One glutamate, set in a helix among other acidic residues, lay at the center of the site we will look at today. It belonged to our target, a TusA family sulfurtransferase from a Nitrospirota bacterium, and the binder was an antibody Fv.

The target sequence was: MDDPNAHPPAATLDVLGRPCPYPIVLIKKEMEKLPAGATLKILCDSEITVEEVIPHYCEKKGYPFKAFRPKEEGQWEVYIEKK

The starting design was: VH: QVQLVQSGAEVKKPGSSVKVSCKASGYTFADYYLHWVRQAPGQGLEWIGYIDPYQGKTEYNQKFKDKATITADESTNTAYMELSSLRSEDTAVYYCARLQRSSSYWGQGTLVTVSS VL: DIQMTQSPSTLSASVGDRVTITCSASSSVFILHWYQQKPGKAPKLLIYTADYLASGVPARFSGSGSGTEFTLTISSLQPDDFATYYCHQRGDSTNTFGQGTKVEVK

This is the structural model for those sequences.
């Protein structure tokens, strides 16, 4: 996924303020609802979730993903493409 | 190639302070948390804390929050850890590390010896 | 904080032995890594996320477990495997190493 803004996400999940492992539970539930080819946008401020948990989940599922840190914000925007 | 190069060994007296540096190269410094870990002679690893160089945000092991101060200078790609009110039990090798899911990069370690 | 207790603290073994090291957590752990450390050297990542081998790690190493109980296994110990092994848990506000398990020549 080279440009997260090239294809608008099918859904946005806000997990700001939620510590690991709570965000991944919500992410899995939301991903189950999406059709193949859809992209989920995630707003997250948990470094462990972004750097460890999401990559692990995506590797197991074969889902491409990209994490992005907007300037001047203490959070990540993560995009997961369902395959 | 990711490298973390630490400052040299220090010998300090009790009650003094020391500042250990960790210069990063081979990656974008602000993109990754940097951790500090210590190991007393013959002992295991103890996590001290981390810094997010992007924001300057820190977290500390409760044991070290009144002992250690972690900072970063993005302009020089260098993290620092200052230890205050040194005691003999602070004698240890101190490591900086970039820790990730499938990889870890460690500095060479800095021996801090506290003796009277 | 989460306490991580390794067992055994020291293990004497011979080349060719099957070696098993356990790591027990005081509460449920989601992210668990194993590190290998040799004297005078920094730790080296061995296994990540309980059961994935880090790059360049020989297939004789394996990890398993979830929740509060984790195991590192060396199927046939080699001379290069005499070292100290640490489990490491990561959380949003926690980072804890086990006390270590030294594997030494019998």
């Amino acid at each position: 996924m080279d440009d997260p803004n090239a294809h608008p996400p099918a859904a946005t999940l806000d997990v700001l303020g939620r510590p690991c492992p709570y965000p991944i539970v919500l992410i899995k539930k939301e991903m189950e609802k999406l059709p193949a080819g859809a992209t989920l946008k995630i707003l997250c401020d948990s470094e462990i979730t972004v750097e460890e948990v999401i990559p692990h989940y995506c590797e197991k599922k074969g889902y491409p993903f990209k994490a992005f840190r907007p300037k001047e914000e203490g959070q990540w925007e993560v995009y997961i493409e369902k395959k | 190639q990711v490298q973390l190069v630490q400052s040299g060994a220090e010998v300090k007296k009790p009650g003094s302070s020391v500042k250990v540096s960790c210069k990063a190269s081979g990656y974008t410094f602000a993109d990754y948390y940097l951790h500090w870990v210590r190991q007393a002679p013959g002992q295991g690893l103890e996590w001290i804390g981390y810094i997010d160089p992007y924001q300057g945000k820190t977290e500390y092991n409760q044991k070290f929050k009144d002992k250690a101060t972690i900072t970063a200078d993005e302009s020089t790609n260098t993290a620092y850890m200052e230890l205050s009110s040194l005691r003999s039990e602070d004698t240890a090798v101190y490591y900086c590390a970039r820790l990730q899911r499938s990889s870890s990069y460690w500095g060479q370690g800095t021996l801090v010896t506290v003796s009277s | 904080d989460i306490q991580m207790t390794q067992s055994p603290s020291t293990l004497s073994a011979s080349v060719g032995d099957r070696v098993t090291i356990t790591c027990s957590a005081s509460s449920s752990v989601f992210i668990l890594h194993w590190y290998q450390q040799k004297p005078g050297k920094a730790p080296k990542l061995l296994i990540y996320t309980a059961d994935y081998l880090a790059s360049g790690v020989p297939a004789r190493f394996s990890g398993s477990g979830s929740g509060t109980e984790f195991t590192l296994t060396i199927s046939s110990l080699q001379p290069d495997d005499f070292a100290t092994y640490y489990c490491h848990q990561r959380g949003d506000s926690t980072n804890t190493f086990g006390q270590g398990t030294k594997v030494e020549v019998k």

Every structure and binding effect here was predicted by computer, and none was measured. Numbering runs sequentially along each chain, not by an antibody scheme. Binder residues carry HC or LC, for heavy or light chain, and unlabeled residues are the target's, like that central glutamate, E52. Each variant was built on the current lead and compared with it.

We begin in CDR-H2 with HC Y54M. The tyrosine lay against R69 and K71 and hydrogen-bonded to the backbone of P70. With the mutation, predicted binding went up sharply, and this became the current lead. The methionine kept only the R69 contact, so the contacts did not explain the gain. Perhaps a flexible side chain fitted this loop more easily than a rigid ring.

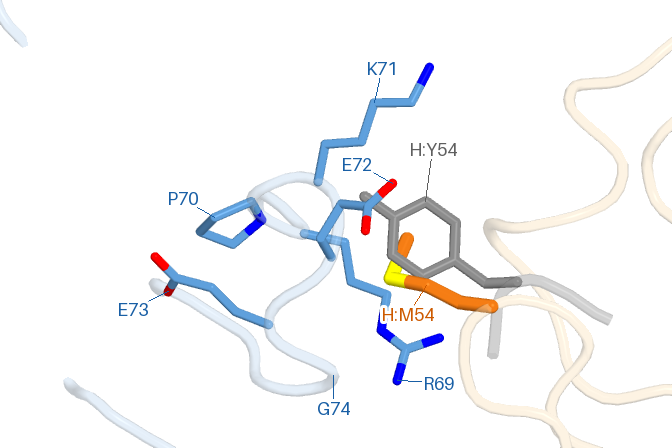
HC Y54M beside R69, P70 and K71, with the old side chain gray, the new one orange and target residues blue. These views use one predicted model apiece and draw its polar contacts as dashes; the text goes by what most predictions agree on, which may be fewer bonds.

HC Y33S, in CDR-H1, replaced a ring that rested on E47 and W76. This made the binder inferior to the current lead in predicted binding, and it was dropped. Serine hydrogen-bonded to E47 but did not reach W76, and that bond probably could not repay the lost aromatic surface.

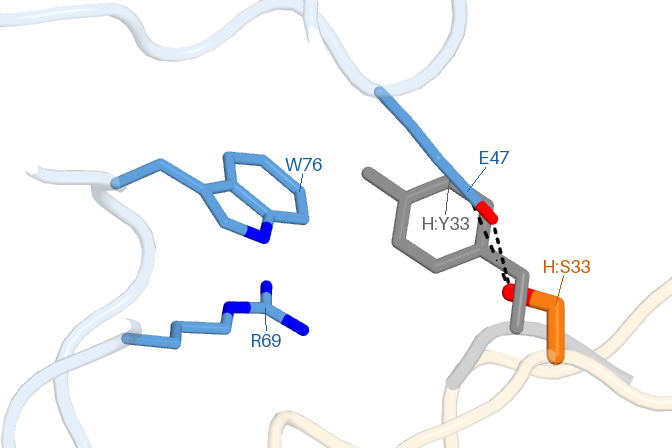
HC Y33S with E47, R69 and W76.

LC T49K changed a CDR-L2 threonine that sat against H56. The computed result was a loss in binding, so the threonine stayed. Lysine still touched H56, while HC R101 lost its hydrogen bond to that histidine. A long, positive side chain may have been an awkward neighbor for the arginine.

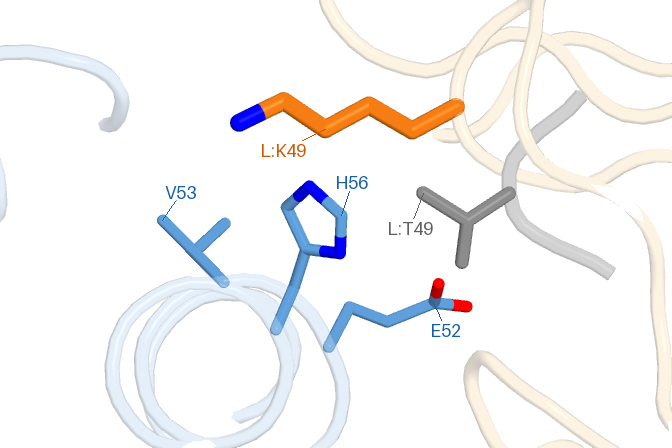
LC T49K near E52, V53 and H56.

In CDR-L1, LC I31W replaced an isoleucine touching I48 and E52. This variant was predicted to bind about as well as the current lead and was not kept. Tryptophan reached V53 and H56 too, and new contacts appeared elsewhere, but LC F30 left C20 and LC D92 lost its hydrogen bonds to C20 and S46. Gains and losses seemingly canceled.

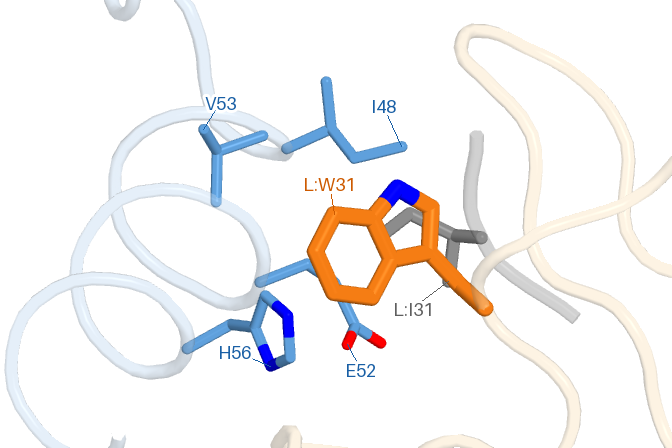
LC I31W among I48, E52, V53 and H56.

HC D52E lengthened the CDR-H2 aspartate that formed a salt bridge with R69. The modelled effect was a steep reduction in binding, and the mutation was discarded. The binder could no longer be placed reliably on the target. Since the charge was unchanged, the position of the carboxylate probably mattered.

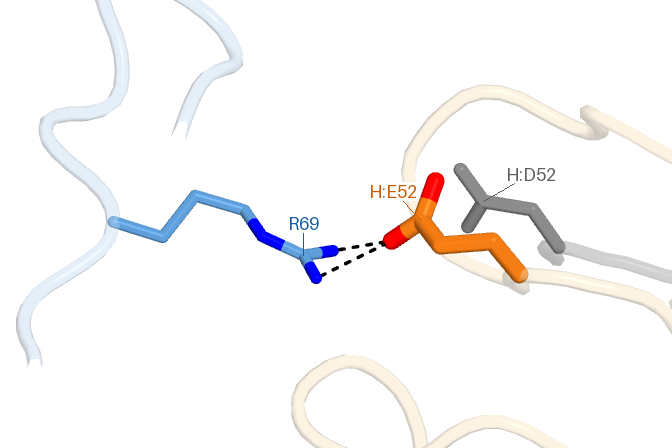
HC D52E with R69.

HC D52T swapped the same bridging aspartate for a short, neutral residue. The predicted interaction suffered badly, and the aspartate stayed. Again no trustworthy binding arrangement emerged. Together, the two variants suggested that R69 needed both a negative charge and a short reach.

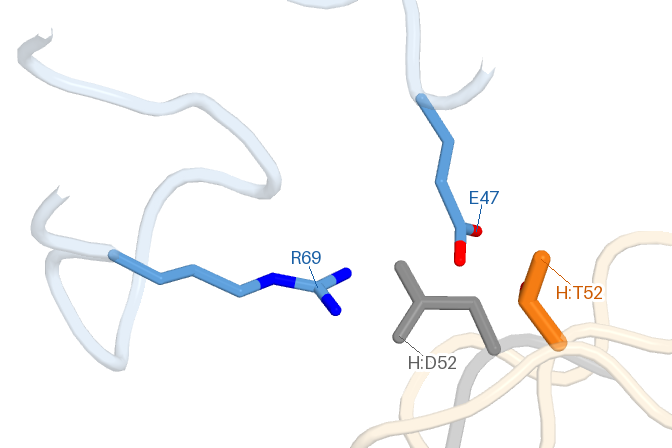
HC D52T with E47 and R69.

In CDR-L3, LC R90S replaced an arginine salt-bridged to both E47 and E52. Computed binding fell a long way, and the variant was set aside. Serine merely grazed I48, presumably leaving the neighboring carboxylates without their positive partner.

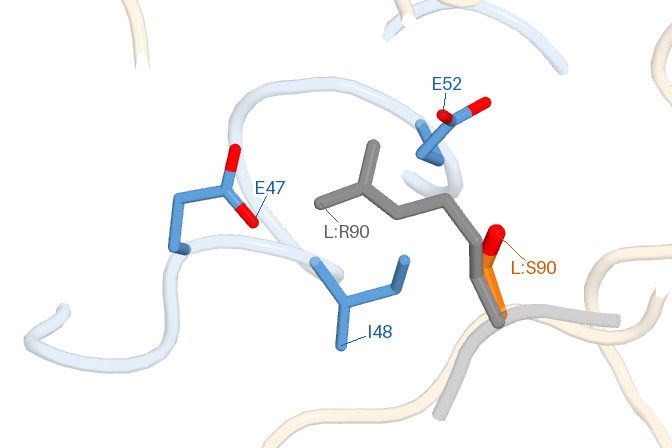
LC R90S with E47, I48 and E52.

HC Y32K changed a CDR-H1 tyrosine that only brushed E51. It gave a binder predicted to be superior, which became the current lead. Lysine formed a salt bridge with E51, likely turning a marginal position into a useful match for the acidic helix. Elsewhere, HC M54 reached K71, and the framework residue HC E74 formed a salt bridge with that same lysine.

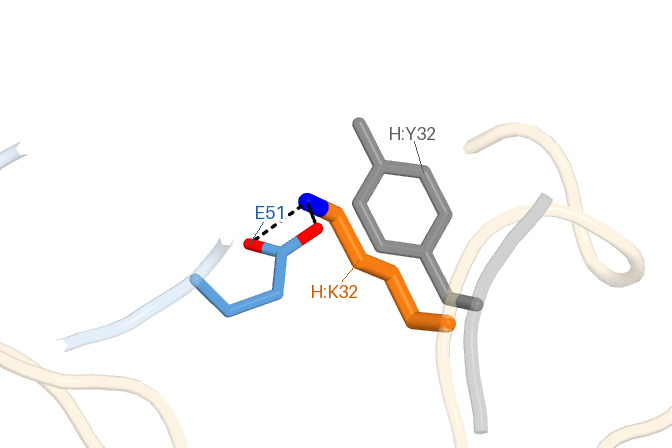
HC Y32K with E51.

LC T49A shrank the threonine lying against H56. The computed result was parity with the current lead, which went unchanged. Alanine still touched H56, LC I31 gained contact with I48, and HC R101 lost its hydrogen bond to H56. Because that bond also vanished with lysine here, lysine's size or charge was the likelier cause of its penalty.

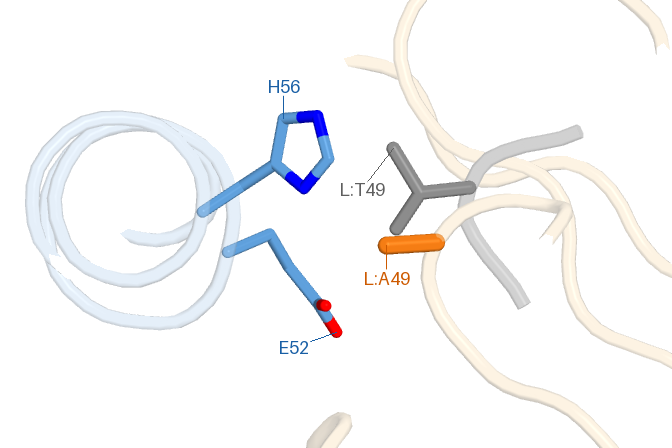
LC T49A near E52 and H56.

LC F30W enlarged a CDR-L1 ring that covered C20, P21, I24 and V53. The variant was predicted to be an equally effective binder and was not adopted. Tryptophan held only C20 and P21, while LC Y52 picked up E59. The larger ring apparently offered nothing extra.

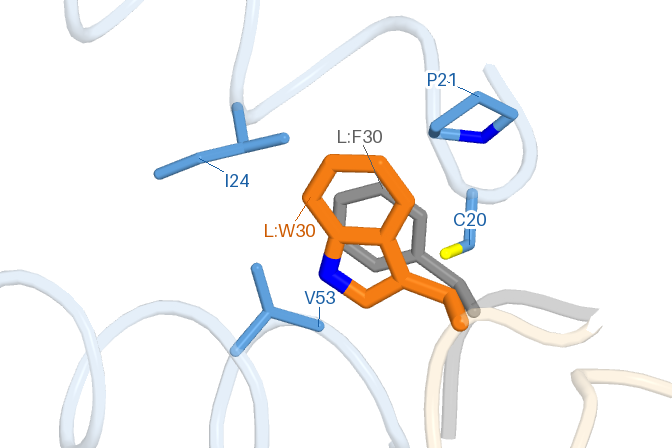
LC F30W with C20, P21, I24 and V53.

LC I31V trimmed the isoleucine, which now touched E52 and V53. Modelled engagement of the target improved, making this the current lead. Valine touched I48 and E52. In CDR-L2, LC D51 gained a salt bridge with K60 and LC Y52 reached E59 and K60, although HC R101 lost its hydrogen bond to H56. The smaller residue may have let the light chain settle more favorably along the helix.

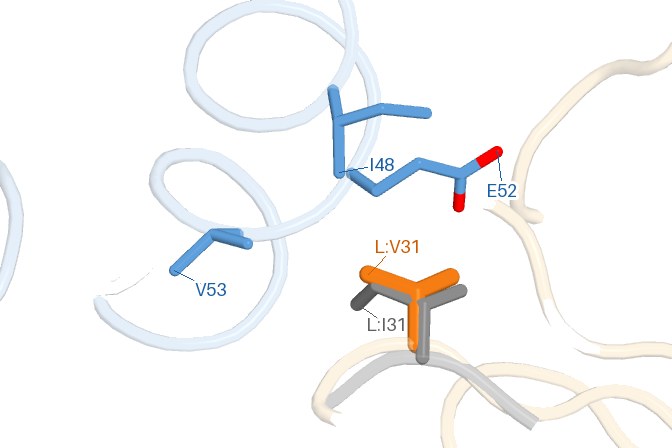
LC I31V among I48, E52 and V53.

HC K32Y put tyrosine back in place of the lysine that lay against E51 and formed a salt bridge with it. The predicted interaction suffered, so the lysine stayed. Tyrosine made no lasting contact with the target, supporting the idea that the charge pair accounted for the earlier gain.

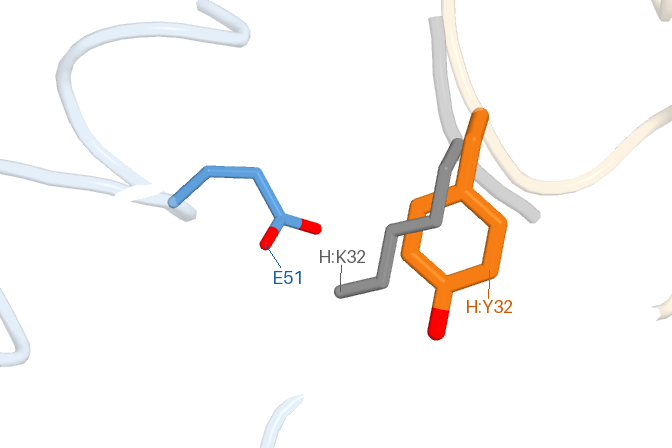
HC K32Y with E51.

HC Y33V returned to the ring resting on E47 and W76. Predicted binding went down, and the tyrosine was retained. Valine touched E47 alone, and the salt bridge between HC E74 and K71 disappeared. Like serine, it fell short of W76, suggesting that a small side chain would not do, whether polar or greasy.

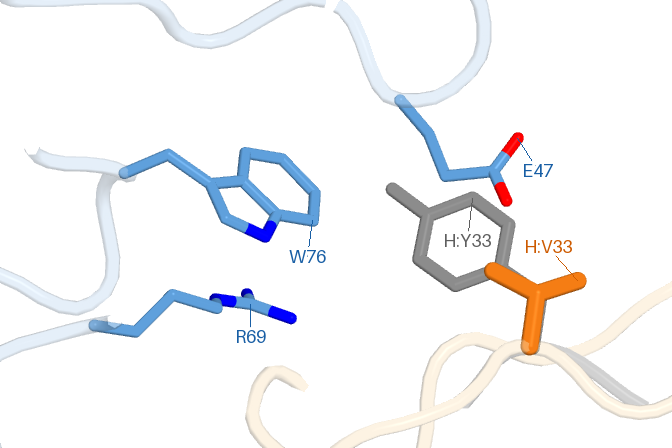
HC Y33V with E47, R69 and W76.

LC Y52Q replaced a CDR-L2 tyrosine spread across H56, E59 and K60. It left the binder on par with the current lead in predicted binding and was not carried forward. Glutamine only skimmed H56 and K60, but LC T49 gained a hydrogen bond to H56. Either that compensated, or the ring had contributed little.

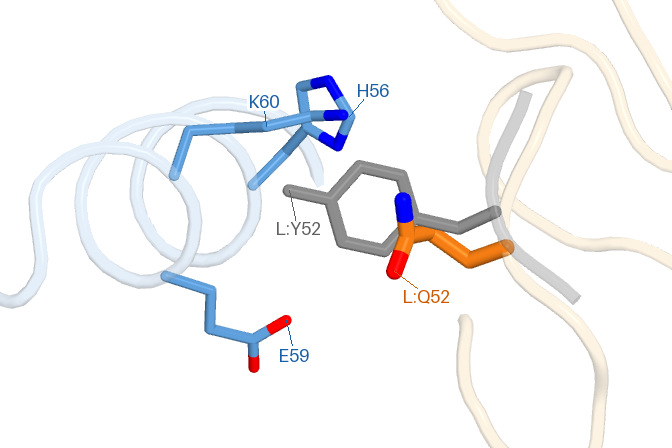
LC Y52Q beside H56, E59 and K60.

LC D92N neutralized a CDR-L3 aspartate that touched I48 and hydrogen-bonded to S46 and the C20 backbone. The calculation showed neither a clear gain nor a clear loss in binding, so the aspartate remained. Asparagine kept the backbone bond and lay against P19 and C20, but let go of S46 and I48. Contacts also lapsed between HC Y33 and W76, HC M54 and K71, and LC R90 and I48. The charge itself seemed dispensable.

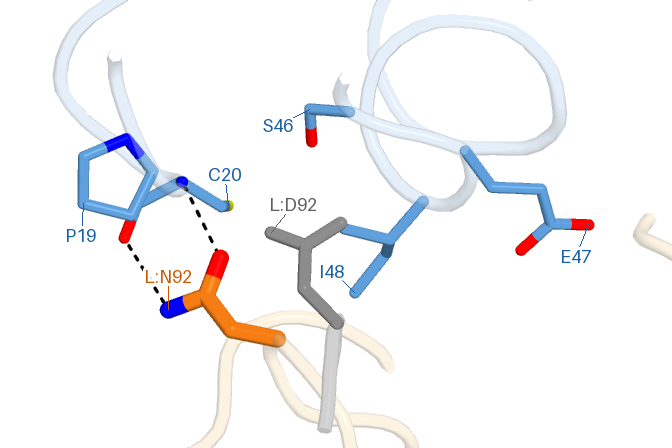
LC D92N with P19, C20, S46 and I48.

LC F30L removed the aromatic ring, which by now touched C20 and P21. This variant was expected to bind the target equally well, and the current lead stood. Leucine kept both contacts and added V53, while LC D92 slipped off I48. Hydrophobic cover seemed to be enough here, with or without a ring.

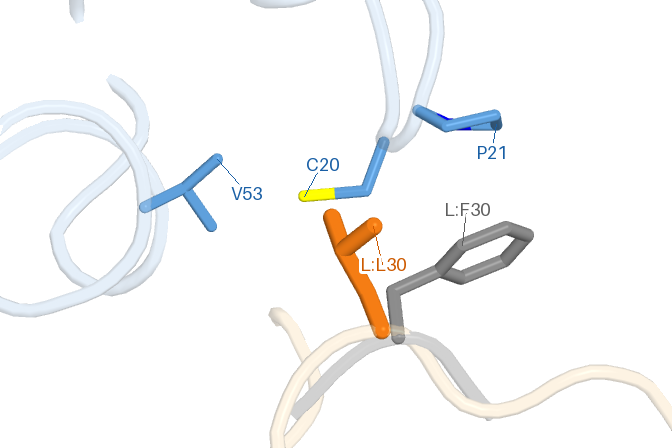
LC F30L with C20, P21 and V53.

The best design overall therefore carried HC Y32K, HC Y54M and LC I31V. It was predicted to bind far better than the starting design, though its modelled interface was only moderately certain.

Its sequence was: VH: QVQLVQSGAEVKKPGSSVKVSCKASGYTFADKYLHWVRQAPGQGLEWIGYIDPMQGKTEYNQKFKDKATITADESTNTAYMELSSLRSEDTAVYYCARLQRSSSYWGQGTLVTVSS VL: DIQMTQSPSTLSASVGDRVTITCSASSSVFVLHWYQQKPGKAPKLLIYTADYLASGVPARFSGSGSGTEFTLTISSLQPDDFATYYCHQRGDSTNTFGQGTKVEVK

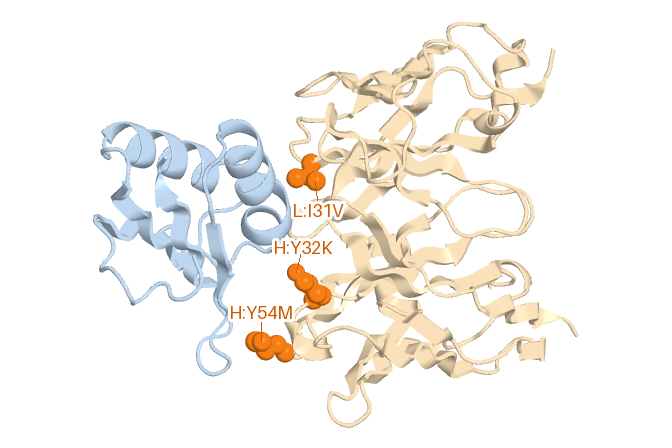
The whole final complex, with the target pale blue, the binder pale orange and the side chains that differ from the start as orange spheres.

So what did this target want? The predictions favored well-placed charges above all: arginine at LC 90 between E47 and E52, aspartate at HC 52 facing R69, and lysine at HC 32 facing E51. They also favored the large ring of HC Y33 over E47 and W76, methionine over tyrosine at HC 54, and the compact valine at LC 31. HC R101 spanned the helix from E52 to E59 and LC H33 hydrogen-bonded to E52, but neither was varied.

Other positions were more forgiving. LC 30 accepted each of the sizeable hydrophobic residues tried, LC 49 threonine or alanine, LC 52 tyrosine or glutamine, and LC 92 aspartate or asparagine. What the predictions argued against was lengthening or neutralizing HC D52, stripping the charge from LC R90 or HC K32, shrinking HC Y33, and putting lysine at LC 49. Nor did they reward bulk for its own sake, since tryptophan bought nothing in CDR-L1.